# A nanobody interface with the hydrogenase assembly chaperone HypC/HupF

The starting design was a 123-residue nanobody (VHH), modelled against strands and adjoining loops of the hydrogenase assembly chaperone HypC/HupF. All structures and binding outcomes reported here were computed, and none was measured.

Target sequence: MCVAVPAEVLEIKEGNIGLVDYGNLKQEVRLDLVDVKVGEYVLVHVGFAIQRLSREEGLETLEIFKQVYAALEE

Starting design: QVQLVESGGGLVQAGGSLRLSCAASESLSNYLLIGWFRQAPGPEREFVATIFWREGATYYRNSVKGRFTISRDNAKNTVYLQMNNMKPEDTAVYYCAAIPSDPPSPLDGKFYWGQGTQVTVSS

Folding the sequences together gives this model.
């Protein structure tokens, strides 16, 4: 099971391909399943963005994930 | 060679329900994902719902969450879209679409499309 960390959309390319950023890792993903803009966030599954988050939602979700990550490391 | 045949479209009153079927020509295990898109007059086709075969994971367009449910029947090679509490804005041609699992990566996969089935929701 993949832990879904929000990734920021840095670039939207032709063919519904997006470059997204997890911080230390950038990945090309398919955008066929979402309507998203550069600067917003996505959750990714099997190379597809499957959920759009606004920039505010993405930043808020990242904070929650940081708290969960800290709990799992204990 | 992917062949997809939709059925179950029709006319429904607002608040009503319909179930769409998509019969696939091959075992559903041959697909990375299979799902539904729709197209109303004017706009591009928009995503509605999908199921990723391996995990059985399902994803929905936000505007249909809680109202639509995608499911599968592997024995019949069929994917269903149960549409409840329908609204006039759900009026569209609904297309079944799938990506075969044989591409080396998701970036290489192309959607194969069915012929579409008309769904009309009267107010």
């Amino acid at each position: 099971m993949c832990v879904a960390v929000p990734a920021e959309v840095l670039e939207i390319k032709e063919g519904n391909i997006g470059l997204v950023d997890y911080g230390n890792l950038k990945q090309e993903v398919r955008l066929d399943l979402v309507d998203v803009k550069v600067g917003e966030y996505v959750l990714v599954h099997v190379g597809f963005a499957i959920q759009r988050l606004s920039r505010e939602e993405g930043l808020e979700t990242l904070e929650i994930f940081k708290q969960v990550y800290a709990a799992l490391e204990e | 060679q992917v062949q997809l045949v939709e059925s179950g479209g029709g006319l429904v009153q607002a608040g009503g329900s319909l179930r769409l079927s998509c019969a696939a020509s091959e075992s559903l295990s041959n697909y990375l994902l299979i799902g539904w898109f729709r197209q109303a007059p004017g706009p591009e086709r928009e995503f509605v719902a999908t199921i990723f075969w391996r995990e059985g994971a399902t994803y929905y367009r936000n505007s249909v969450k809680g109202r639509f449910t995608i499911s599968r029947d592997n024995a019949k090679n069929t994917v269903y879209l149960q549409m409840n509490n329908m609204k006039p804005e759900d009026t569209a041609v609904y297309y079944c679409a799938a990506i075969p699992s044989d591409p080396p990566s998701p970036l290489d996969g192309k959607f194969y499309w069915g012929q579409g089935t008309q769904v009309t929701v009267s107010s």

Numbering is sequential along each chain and follows no antibody scheme. In CDR2, binder F52 lay against target L33, H45, V46, F48 and I50, with E55 and Y59 beside target H45. Binder L33 (CDR1) and I99 (CDR3) also met target F48. In the framework, F47 touched target L33, and R61 formed a salt bridge with target D35.

Further along CDR3, P106 and G109 made backbone hydrogen bonds to target R30, L107 rested on target E28 and V29, and F111 met target D32. Every replacement was made in the binder, and each trial was compared with its parent, the best design up to that point.

## CDR2 beside target H45, and the start of CDR3

In trial 1, predicted affinity declined for the E55R variant. The CDR2 glutamate had lain against target H45, and with arginine there the complex could not be modelled reliably. A longer, positively charged side chain may suit the histidine's surroundings less well than an acid. The starting design remained the parent.

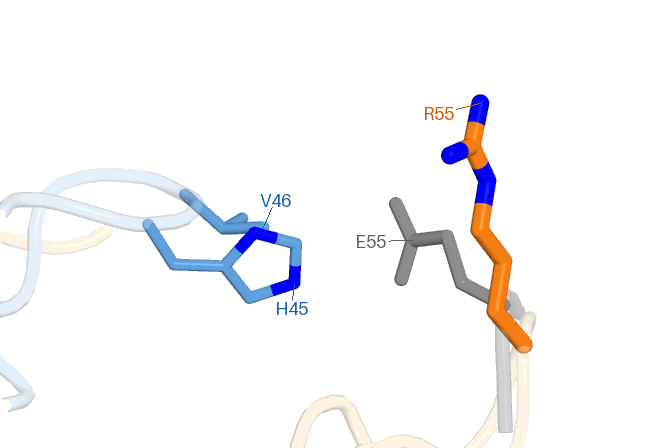
E55R near target H45 and V46, with the old side chain in gray, the new one in orange and target residues in blue. Here and below, any dashes link polar atoms that lie close in one sampled model; some don't hold up in repeat predictions, and the text doesn't count them.

Trial 2 made S101D, which was predicted to bind more tightly than the parent. Neither serine nor aspartate at this CDR3 position held a steady contact with the target, although binder L32 gained one with target F48. The effect may have been indirect, perhaps through loop conformation. S101D was carried forward.

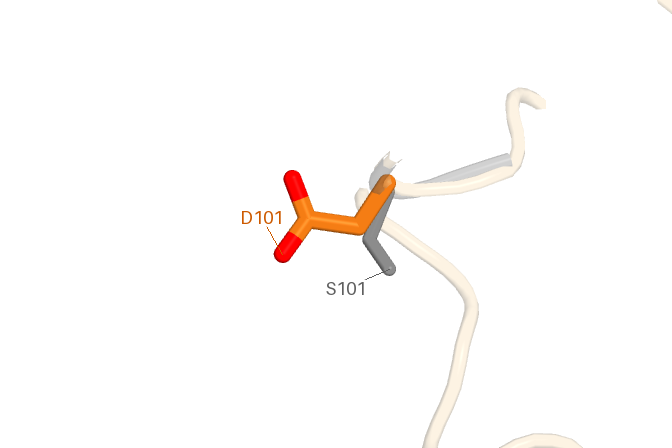
S101D, with no target residue close enough to be drawn.

## CDR3 along target E28 to D32, with CDR1 and CDR2 neighbours

In trial 3, L32N+L107E+F111T was computed to destabilize binding severely, and the parent was kept. L32 had touched target F48, L107 target E28 and V29, and F111 target D32. The variant had no dependable placement. All three replacements exchanged a hydrophobic side chain for a polar one, and E107 may also have been repelled by target E28, but their effects could not be separated.

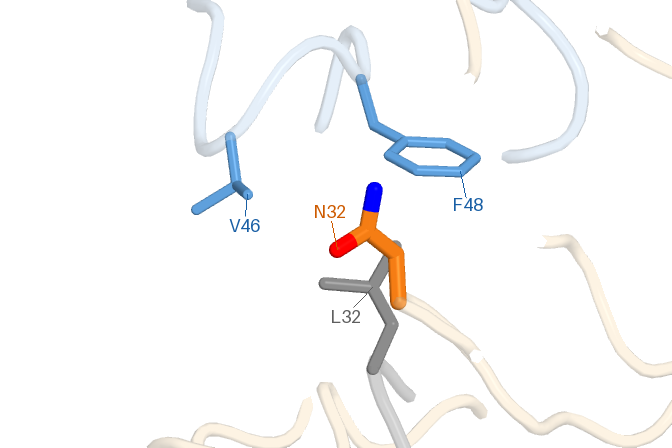
L32N near target V46 and F48.

After F111A in trial 4, the binder showed a large predicted loss in affinity. The phenylalanine ring had rested on target D32, and the alanine variant could not be placed with confidence. This single replacement suggested that a bulky side chain was needed here, even opposite an acidic residue. It was not retained.

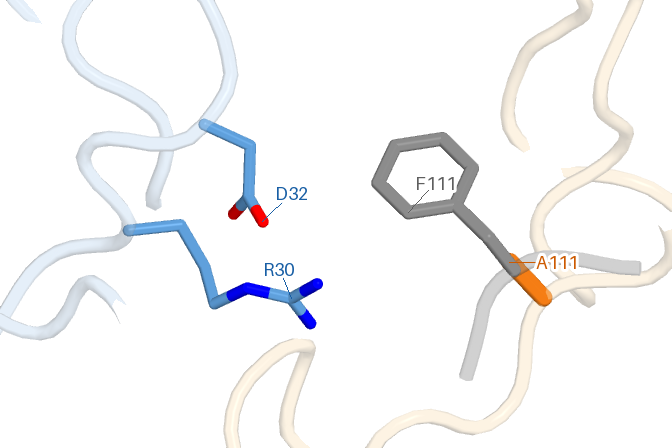
F111A, laid onto the parent's pose, near target R30 and D32.

In trial 5, modelled affinity fell sharply for G109W. Tryptophan kept the glycine's backbone hydrogen bond to target R30 and reached target V46 and F48, while binder F52 lost its contact with V46. The large ring may have disturbed the packing of F52, or the loop may have needed glycine's backbone freedom. Despite the added contacts, the parent stood.

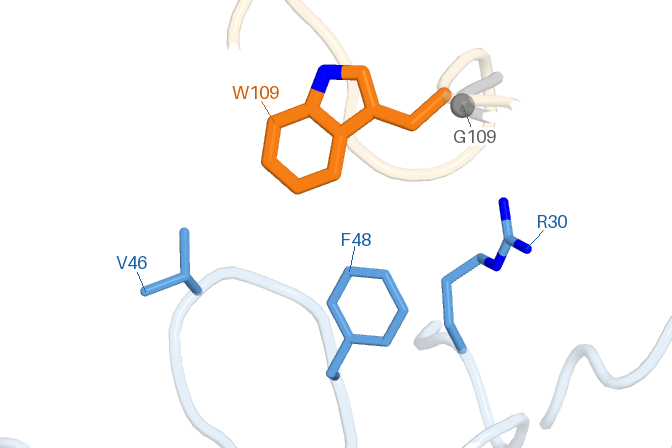
G109W near target R30, V46 and F48.

Trial 6 combined W53I+E55D+F111W and was predicted to be tighter than the parent. Position 53 in CDR2 had no steady target contact before or after. In the parent, E55 both touched and hydrogen-bonded to target H45, whereas the shorter D55 kept only the bond.

W111 preserved the packing against target D32, added a hydrogen bond to it and extended to target L33. An indole offers both a broad ring and an NH donor, which plausibly suited an aspartate next to a leucine. No replacement could be credited individually, and all three were carried forward.

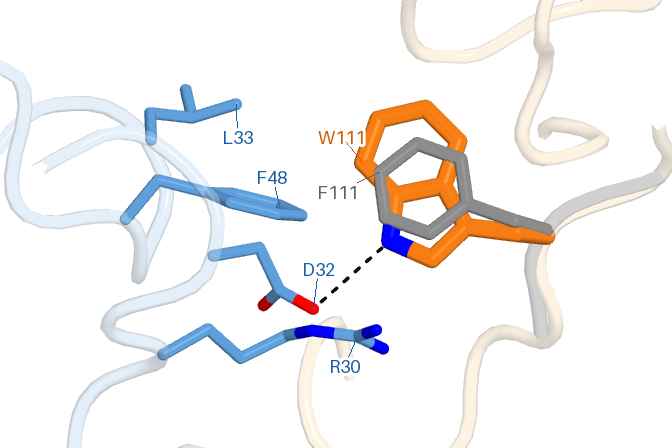
F111W near target R30, D32, L33 and F48.

## The patch around target F48 and the adjoining CDR3 contacts

In trial 7, L32V+F52M+P106Y was strongly destabilizing for modelled binding. Position 32 went from grazing target V46 and F48 to grazing only F48. The parent's F52 had spanned target H45, V46, F48 and I50, but methionine met F48 alone. Y106 kept the backbone bond to target R30, bonded to the backbone of target E28 and touched target G47 instead of V46. Reduced coverage at position 52 was a plausible cause, though it was not isolated. The parent was unchanged.

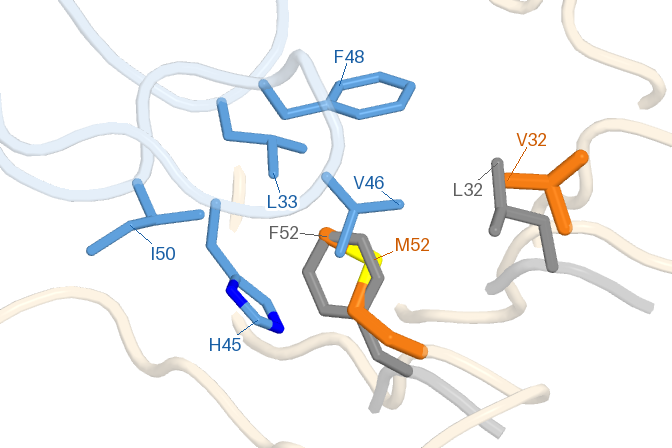
F52M and L32V near target L33, H45, V46, F48 and I50.

After L33R in trial 8, the binder was expected to lose much of its affinity. This CDR1 leucine had lain against target F48, and the arginine variant yielded no reliable complex. Burying a charge in a largely nonpolar patch was probably costly. The leucine was kept.

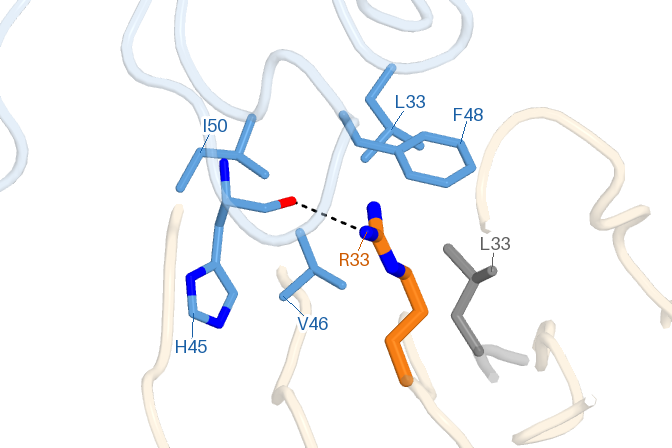
Binder L33R near target L33, H45, V46, F48 and I50.

In trial 9, predicted affinity dropped steeply for F52Q+L107W, which was discarded. F52 had covered target H45, V46, F48 and I50, and L107 had met target E28 and V29. The variant's position on the target was uncertain. Glutamine removed an aromatic surface and tryptophan added bulk, and either could have been responsible.

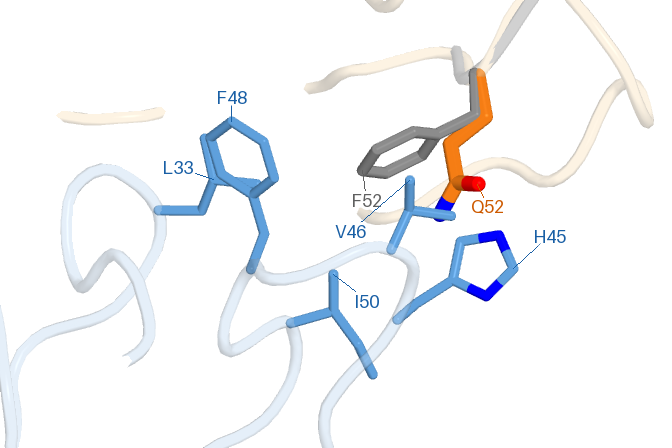
F52Q, laid onto the parent's pose, near target L33, H45, V46, F48 and I50.

Trial 10 made F52Y+A57V, predicted to be far looser than the parent. Tyrosine gained a hydrogen bond to the backbone of target H45 and still touched H45 and V46, but lost target F48 and I50. In the same loop, V57 pressed against H45, which alanine had only brushed. The hydroxyl or the larger valine may have shifted the ring away from its hydrophobic partners. Neither replacement was kept.

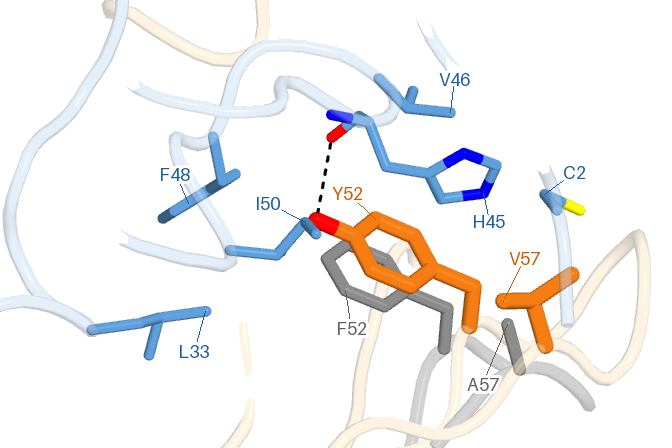
F52Y and A57V near target H45, V46, F48 and I50.

In trial 11, P106Y alone was about neutral for computed binding, so the parent stood. The backbone bond to target R30 persisted. Tyrosine gave up proline's contact with target V46, touched R30 and G47, and bonded to the backbone of target E28, while binder L107 lost target V29. Gains and losses may have cancelled. This suggested that the loss in trial 7 came mainly from its other replacements.

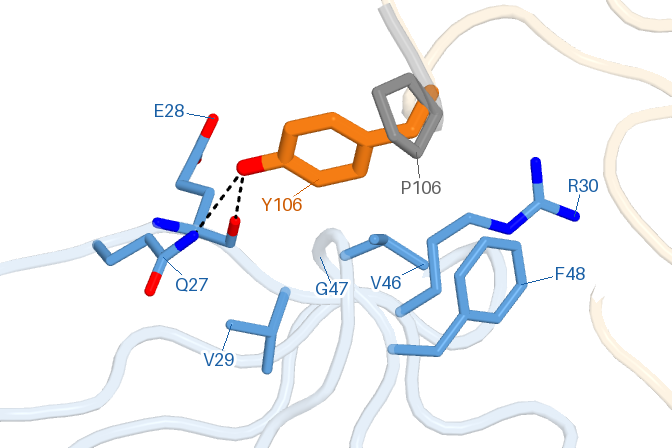
P106Y near target E28, V29, R30, V46 and G47.

After F52H in trial 12, the binder showed a large computed loss in affinity and was set aside. Of the phenylalanine's partners, histidine retained only target V46. Binder W111 also lost target L33, although L107 gained target R30. This isolated replacement indicated that position 52 mattered in itself, probably because a smaller, polar ring covered the patch poorly.

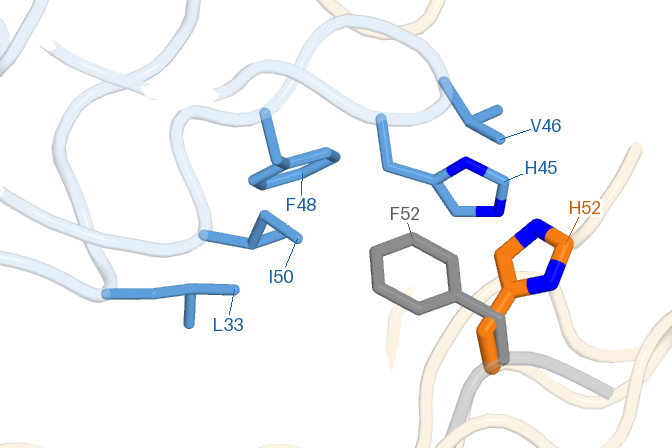
F52H near target L33, H45, V46, F48 and I50.

In trial 13, modelled affinity declined heavily for L32K+L33K+L107R, and the parent was retained. Binder L32 had lightly touched target V46 and F48, binder L33 had met F48, and L107 had met target E28 and V29. No trustworthy pose emerged. Any attraction between R107 and target E28 was apparently insufficient. The loss was consistent with the earlier result for a positive charge at binder position 33, though the causes were not separable.

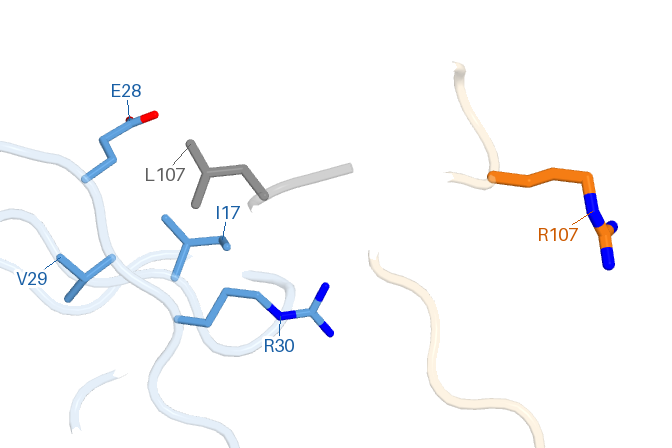
L107R, laid onto the parent's pose, near target I17, E28, V29 and R30.

Trial 14 paired F52W+D55E and was predicted to be much looser than the parent. Tryptophan kept target H45, V46 and F48 but lost I50, and binder Y59 lost its contact with H45. E55 preserved the hydrogen bond that D55 made to H45. Because earlier parents had accommodated glutamate, a poor fit of the larger ring was the likelier explanation. Neither replacement was carried forward.

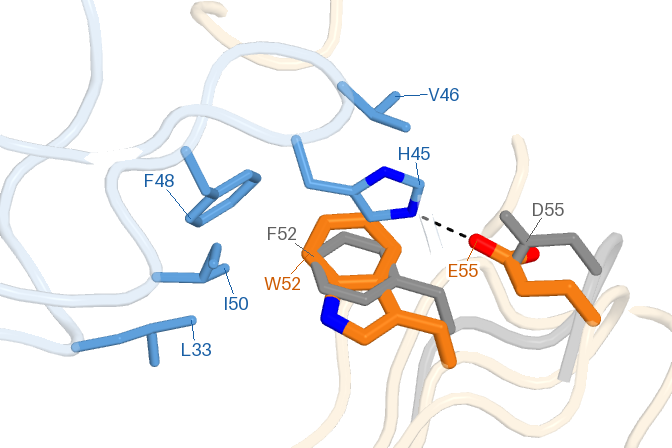
F52W and D55E near target L33, H45, V46, F48 and I50.

## Peripheral loop positions and the target D32 contact

In trial 15, Y31F+P103V was computed to stabilize binding. The replacements removed a hydroxyl in CDR1 and a proline's backbone constraint in CDR3. Neither position contacted the target steadily before or after, so the contacts did not explain the result. Both replacements were carried forward.

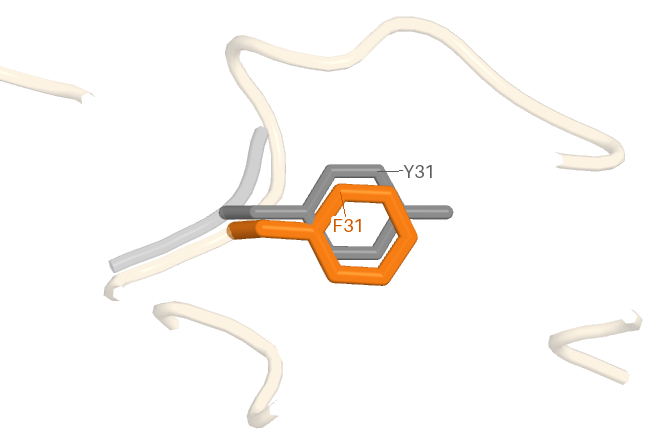
Y31F, with no target residue close enough to be drawn.

After R54S+P104Y+W111F in trial 16, the binder showed a predicted loss in affinity, and the parent was kept. Positions 54 and 104 had no steady target contacts in either design. F111 still rested on target D32 but lacked tryptophan's hydrogen bond and its contact with target L33. Elsewhere, F52 gained target L33, P106 gained target G47 and L107 gained target R30. The result agreed with a preference for tryptophan at position 111 without isolating it.

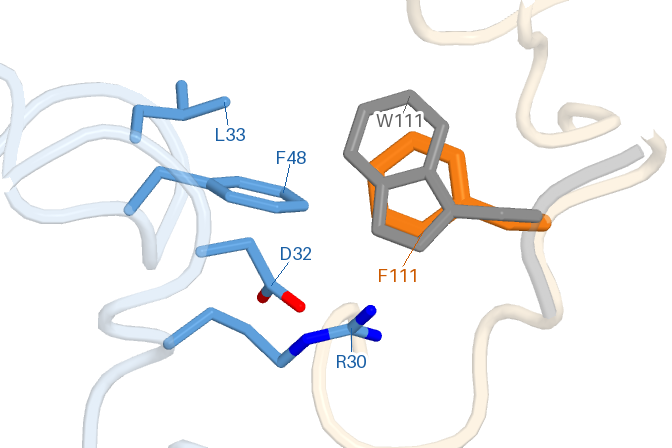
W111F near target R30, D32, L33 and F48.

## The interface as a whole

The best design came from trial 15 and carried Y31F+W53I+E55D+S101D+P103V+F111W. Its complex was modelled with confidence, and its predicted binding was far better than that of the starting design.

Final design: QVQLVESGGGLVQAGGSLRLSCAASESLSNFLLIGWFRQAPGPEREFVATIFIRDGATYYRNSVKGRFTISRDNAKNTVYLQMNNMKPEDTAVYYCAAIPDDVPSPLDGKWYWGQGTQVTVSS

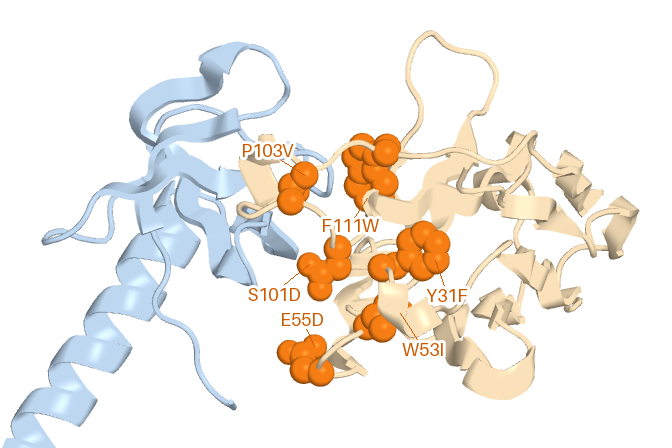
The whole final complex, with the target in pale blue, the binder in pale orange and side chains that differ from the start as orange spheres.

The predictions favored a close-fitting nonpolar surface over target H45, V46, F48 and I50. Phenylalanine at binder position 52 supplied much of it, and every variant that replaced it fared far worse, although only F52H was tested alone. Binder L32, L33 and I99 surrounded target F48. At the edge, A57 and Y59 lay against target H45, and an acid at position 55 hydrogen-bonded to it.

In CDR3, the predictions favored backbone hydrogen bonds to target R30 from positions 106 and 109, with proline or tyrosine at 106 and glycine at 109. Leucine was retained at 107, against target E28 and V29, but was only ever replaced in combinations. Position 111 called for a large aromatic side chain, probably tryptophan, against target D32 and L33. Aspartate at 101 was favored without a steady contact of its own.

The predictions disfavored positive charge at binder positions 33 and 55, a change of ring at 52, bulk at 109 and truncation at 111. New hydrogen bonds or contacts brought no predicted gain in the variants that also loosened the fit of F52.